Side-chain replacements in a nanobody modelled against ribosomal protein bS6

The binder covered the face of a β-sheet and an adjoining loop on the small ribosomal subunit protein bS6 from the Patescibacteria group. Every structure and every effect on binding described here came from computation, and none from experiment.

Target sequence: MIYSQSDMKYELITVLPGDTTPAKKKSATAKIEKIVNILEGKIDKVNDWGKKELAYPIKKNNSGVFLIFDLELSAKAAKELLSKLRIEEELIRHLLIKQR

Starting nanobody sequence: QVQLQESGGGLVQAGGSLRLSCAASGNVSSIDGIGWYRQAPGKEREFVAGIFLGAAVYADSVKGRFTISRDNAKNTVYLQMNSLKPEDTAVYYCAAILEGETDFYWGQGTQVTVSS

Residues were numbered sequentially along each chain, without an antibody numbering scheme. All replacements were in the binder. Each mutant was built on and compared with the baseline, the best design up to that point.

1. Phe52Gly/Gly54Ser/Phe104Leu altered two CDR2 positions and one in CDR3. Phe52 had rested on target Ile13 and Ile97, Gly54 had grazed the target loop, and Phe104 had touched target Ile97. Predicted affinity fell, and no reliable binding orientation emerged. Losing two aromatic rings may have uncovered the isoleucines, although the replacements could not be judged separately.

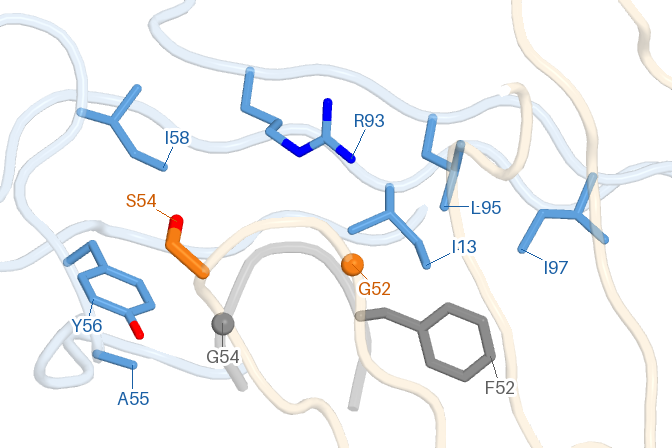
Gly54Ser and Phe52Gly near target Ile13, Tyr56 and Ile97, with old side chains gray, new ones orange and target residues blue. Each close-up shows one of several predicted models, with close polar atoms joined by dashes; a bond that most other predictions lack is treated as absent in the text.

2. Phe104Tyr added a hydroxyl to the ring lying against target Ile97. It was expected to leave the complex about as stable as before, and the baseline stood. Tyrosine kept that contact, and its hydroxyl apparently added little.

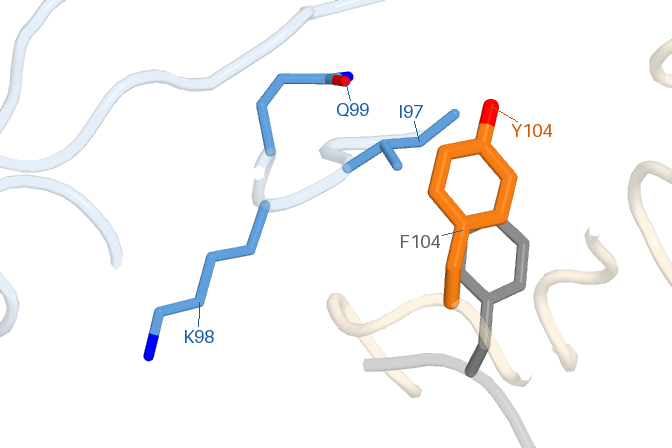
Phe104Tyr beside target Ile97 and Lys98.

3. Leu53Met/Ile97Leu/Phe104Ala changed three hydrophobic residues. In CDR2, Leu53 had contacted target Ile13, Val15, Phe66, Arg93, His94 and Leu95; in CDR3, Ile97 had met target Leu95 and Ile97, and Phe104 the latter. The combination was a predicted setback for binding. Its placement was uncertain, suggesting that hydrophobicity alone did not ensure a fit.

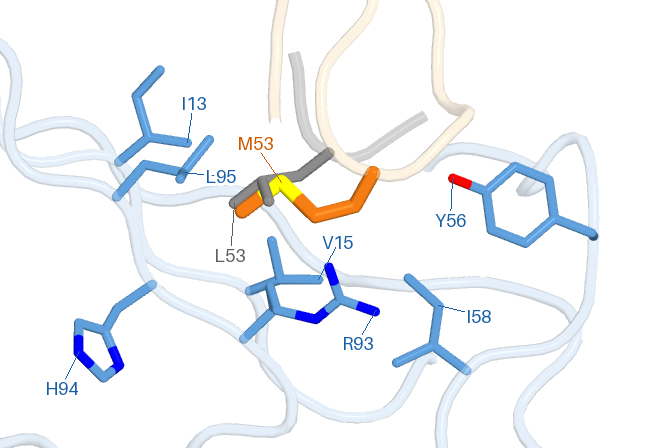
Leu53Met among target Ile13, Val15, Arg93 and Leu95.

4. Phe52Lys put a positive charge in place of the ring on target Ile13 and Ile97. It pushed predicted binding sharply upward and became the baseline. Lysine retained both contacts and formed a salt bridge with target Glu11. Its hydrocarbon stem probably substituted for the ring while its amine reached the acid.

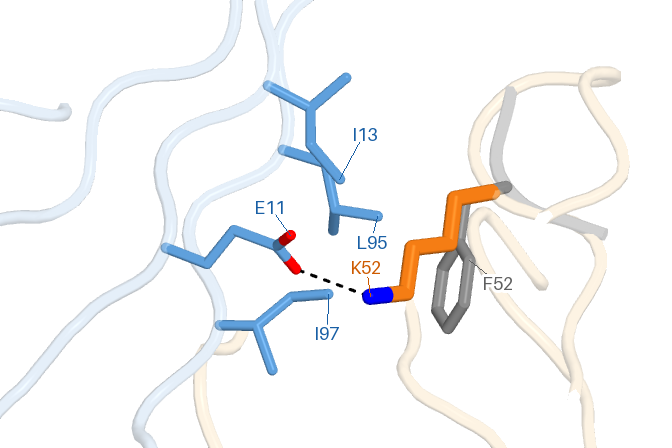
Phe52Lys with target Glu11, Ile13 and Ile97.

5. Lys52Arg/Gly54Phe/Gly100Gln/Thr102Asp replaced the Glu11 partner, two glycines that brushed the target loop and target Leu82, respectively, and a CDR3 threonine that touched target Leu96 and hydrogen-bonded to target Lys98 through the backbone. In silico, this was a large downgrade. No dependable complex was obtained; added bulk or a charge beside Leu96 could have contributed.

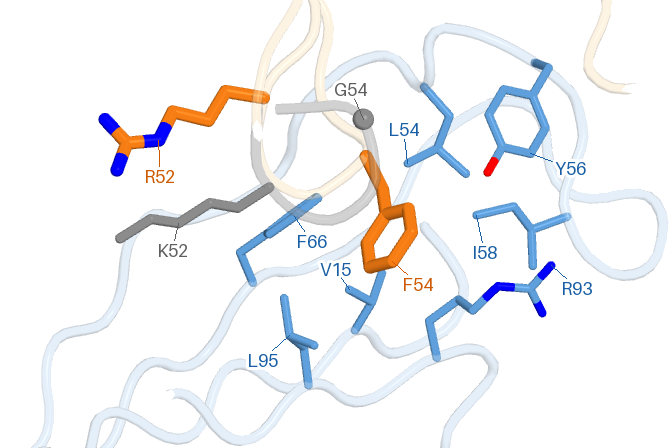
Gly54Phe and Lys52Arg near target Leu54, Tyr56 and Phe66.

6. Thr102Gln lengthened the side chain against target Leu96. Modelled affinity dropped. Glutamine preserved that contact and the backbone bond and also reached target Leu82, while binder Asp103 gained a salt bridge with target Lys98. These contacts did not explain the decline.

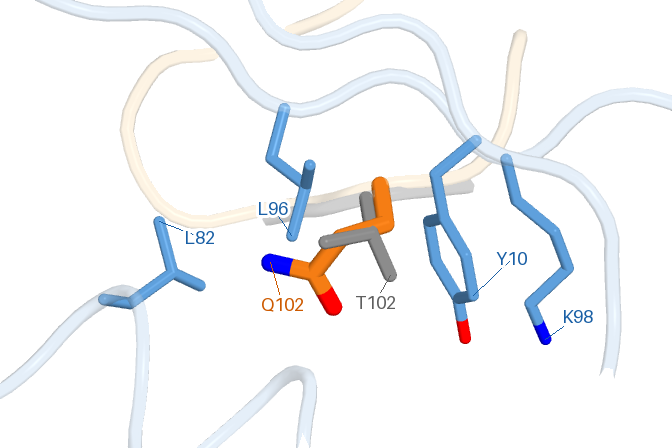
Thr102Gln with target Tyr10, Leu82, Leu96 and Lys98.

7. Val28Thr/Lys52Pro/Gly54Ala/Ile97Val involved a CDR1 valine without stable target contacts, the bridging lysine, the glycine by the target loop and the isoleucine on target Leu95 and Ile97. It was expected to weaken the complex greatly. Ala54 engaged the loop, Val97 kept both partners and Asp103 paired with target Lys98. However, Pro52 touched only target Ile13, which binder Leu53 no longer contacted. Losing the Glu11 bridge was a plausible cause, though not an isolated one.

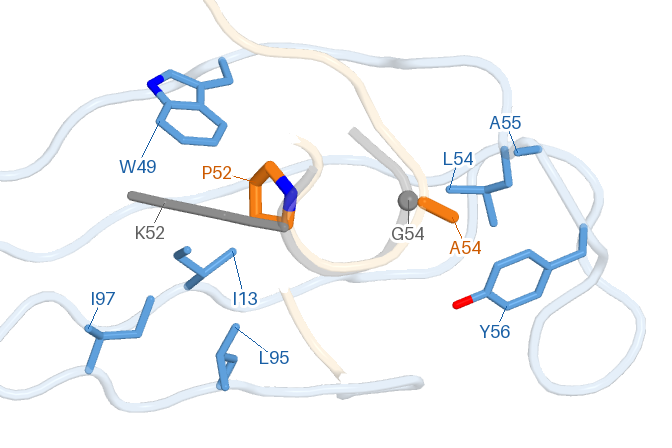
Lys52Pro and Gly54Ala near target Ile13, Ala55 and Tyr56.

8. Gly54Pro rigidified the binder where it skimmed target Glu53 through Tyr56. This was a major predicted setback, and the binder could not be placed reliably. Proline lacks an amide hydrogen and restricts the backbone, either of which may have hindered pairing with the target loop.

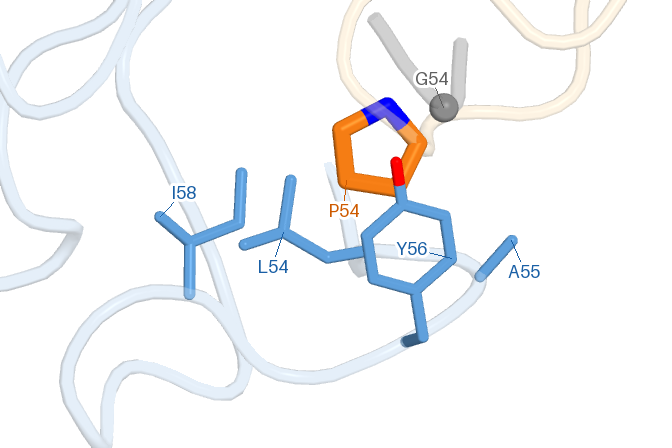
Gly54Pro beside target Leu54, Ala55 and Tyr56.

9. Lys52Leu/Leu53Trp/Ile97Trp/Phe104Trp removed the charge facing target Glu11 and put tryptophans at three positions covering the sheet around target Leu95 and Ile97. Computed binding went steeply downward. The binder shifted, and although Trp53 reached target Ile58 and bonded to the Ala55 backbone, the Glu11 bridge disappeared. Binder Asp32 also lost target Arg93 and Leu95, and Thr102 lost target Leu96. The rings were probably too bulky together.

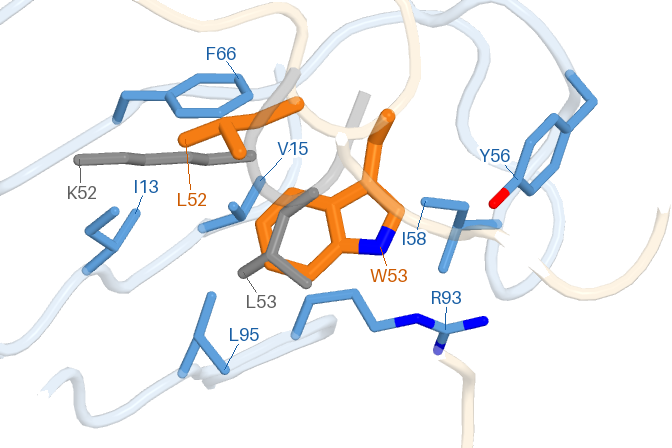
Leu53Trp and Lys52Leu near target Ile13, Val15 and Phe66.

10. Leu53Trp alone enlarged the residue nestled among target Ile13, Val15 and Arg93 through Leu95. The calculation showed a severe downgrade, with no well-defined orientation. The site appeared too confined for an indole ring.

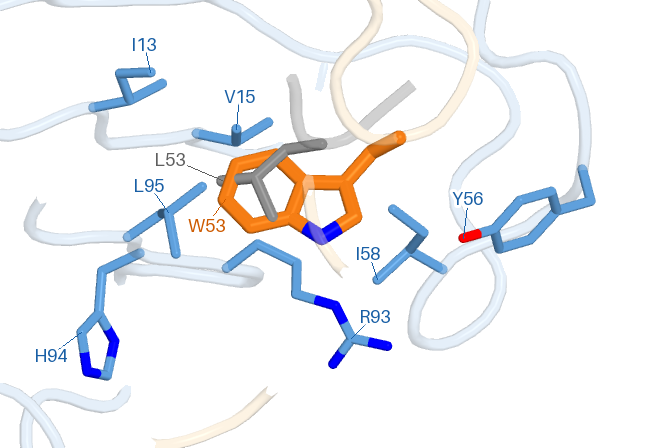
Leu53Trp among target Ile13, Val15, Arg93 and Leu95.

11. Ile97Leu moved a branch point in the binder side chain facing target Leu95 and Ile97. Predicted affinity fell considerably, and the modelled placement became unreliable. Because the two residues are isomers, shape was the likely reason: branching at the β-carbon may have supported the packing or the CDR3 conformation.

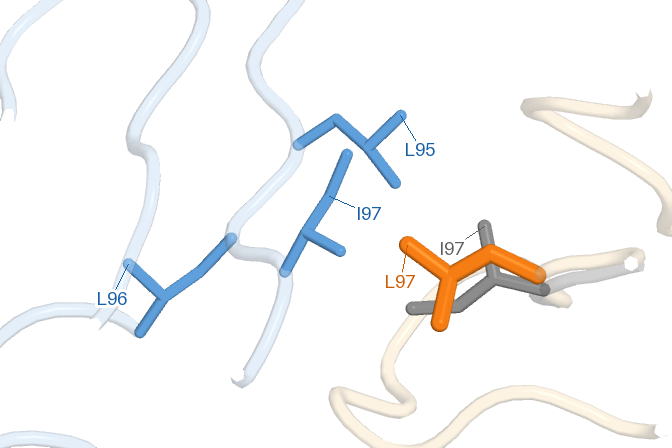
Ile97Leu opposite target Leu95, Leu96 and Ile97.

12. Asp32Leu/Ala55Leu/Ile97Val replaced a CDR1 aspartate that bridged to target Arg93 and touched Leu95, an alanine on target Phe66, and the isoleucine over target Leu95 and Ile97. It was expected to strengthen the complex and was carried forward. Leu32 kept Leu95 without the bridge, Val97 kept both contacts, and Leu55 extended to target Trp49 and Lys52. Wider hydrophobic coverage may have outweighed the lost charge pair, but individual contributions were unresolved.

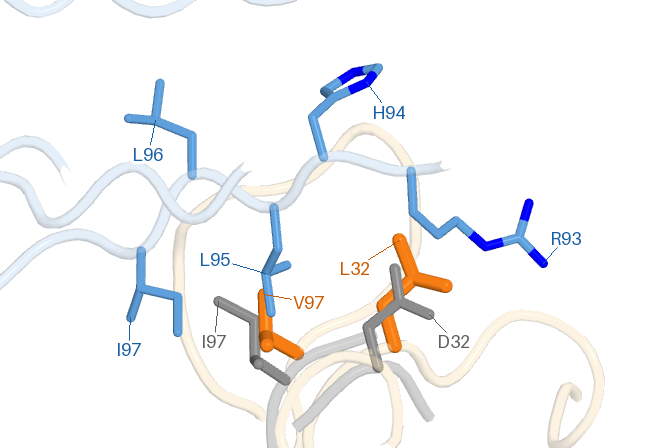
Asp32Leu and Ile97Val near target Arg93, Leu95 and Ile97.

13. Lys52Arg exchanged the binder's cation at target Glu11, Ile13 and Ile97. It was a setback for modelled binding. Arginine retained the bridge and both isoleucine contacts, so the contacts left the preference for lysine unexplained.

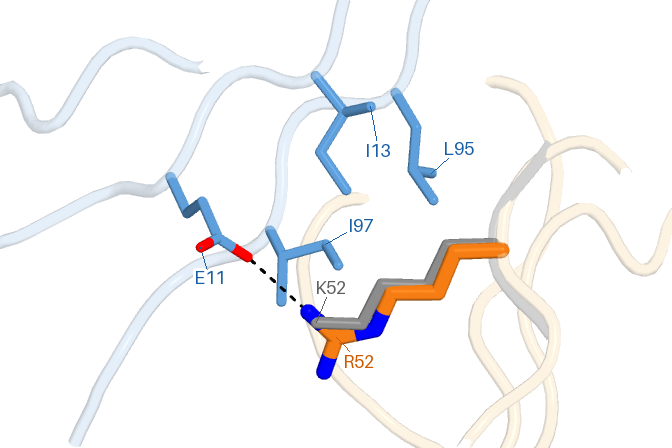
Lys52Arg with target Glu11, Ile13 and Ile97.

14. Leu32Phe/Leu53Lys/Gly54Val/Thr102Leu altered two leucines around target Leu95, a glycine whose backbone now bonded to target Ala55 and Tyr56, and the threonine on target Tyr10 and Leu96. Predicted binding moved strongly downward, and no credible arrangement was found. Crowding, or a lysine close to target Arg93, may have been responsible.

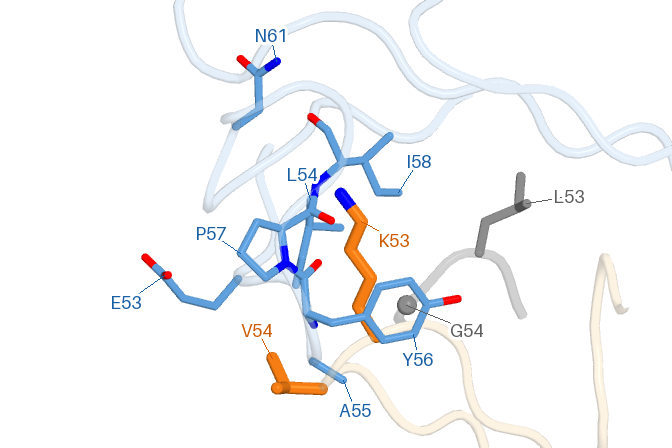
Leu53Lys and Gly54Val, superimposed on the earlier design's pose, near target Leu54, Ala55 and Tyr56.

15. Leu55Tyr placed an aromatic ring where leucine had met target Trp49, Lys52 and Phe66. In silico, it was a downgrade. Tyrosine kept all three contacts and added a hydrogen bond to target Lys52, so no lost interaction accounted for the result.

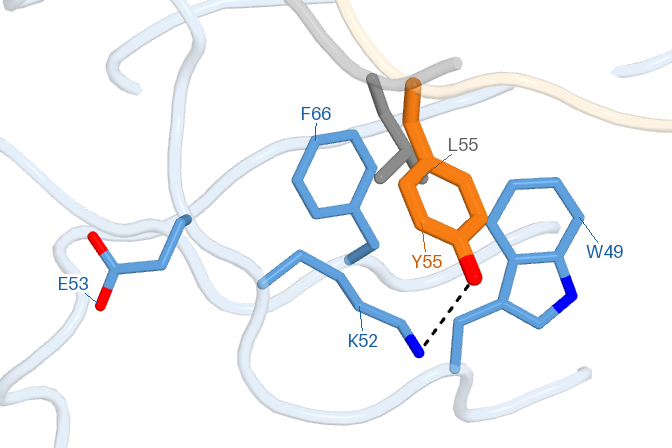
Leu55Tyr with target Trp49, Lys52 and Phe66.

16. Phe104His introduced a smaller, more polar ring at target Ile97. Predicted affinity rose, and the mutant became the baseline. Histidine only grazed target Ile97 and Lys98. The contacts did not explain the gain, but suggested that close packing here was dispensable.

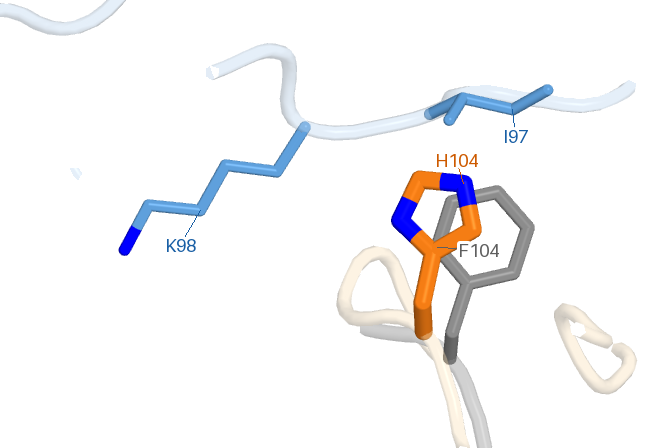
Phe104His beside target Ile97 and Lys98.

17. Val28Thr/Leu53Ala/Gly54Ala/Ala56Leu changed the leucine set among target Ile13, Val15 and Arg93 through Leu95, the glycine lightly touching the target loop, and two residues, Val28 and Ala56, without persistent contacts. It was expected to strengthen the complex and was retained. Ala53 made only glancing contacts and Thr28 no stable ones. Ala54 lay against target Leu54, Tyr56 and Ile58 and formed a backbone hydrogen bond with target Ala55, which Leu56 also touched. Shrinking position 53 may have let CDR2 settle against the loop, although no replacement was tested alone.

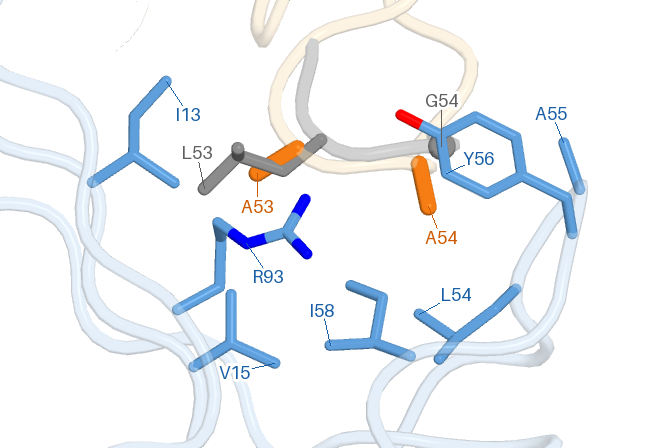
Leu53Ala and Gly54Ala near target Val15, Leu54, Tyr56 and Ile58.

Mutant 17 was the best design overall, with a confidently modelled interface and predicted binding far above that of the starting nanobody. It carried Val28Thr, Asp32Leu, Phe52Lys, Leu53Ala, Gly54Ala, Ala55Leu, Ala56Leu, Ile97Val and Phe104His.

Final sequence: QVQLQESGGGLVQAGGSLRLSCAASGNTSSILGIGWYRQAPGKEREFVAGIKAALLVYADSVKGRFTISRDNAKNTVYLQMNSLKPEDTAVYYCAAVLEGETDHYWGQGTQVTVSS

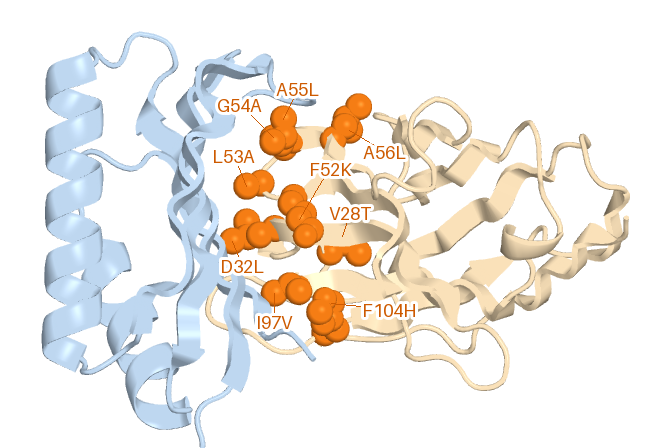
The final complex, with the target pale blue, the binder pale orange and side chains differing from the start as orange spheres.

The predictions most clearly favored lysine at binder position 52, covering target Ile13 and Ile97 while pairing with Glu11. Around it, they favored compact nonpolar residues: Leu32 on target Arg93 and Leu95, Leu55 and Val57 at target Trp49, Ala53 over the sheet, and Ala54 and Leu56 along the target loop, although support for the replacements among these came only from combined mutants. In CDR3, they favored β-branched valine or isoleucine at 97, threonine at 102 against target Tyr10 and Leu96, and histidine at 104; Asp103 supplied a second salt bridge, to target Lys98.

Single replacements in the models argued against tryptophan at binder position 53, proline at 54 and leucine at 97, and less strongly against arginine at 52, tyrosine at 55 and glutamine at 102. Overall, the predictions favored a well-placed positive charge and close-fitting, modestly sized side chains over added bulk.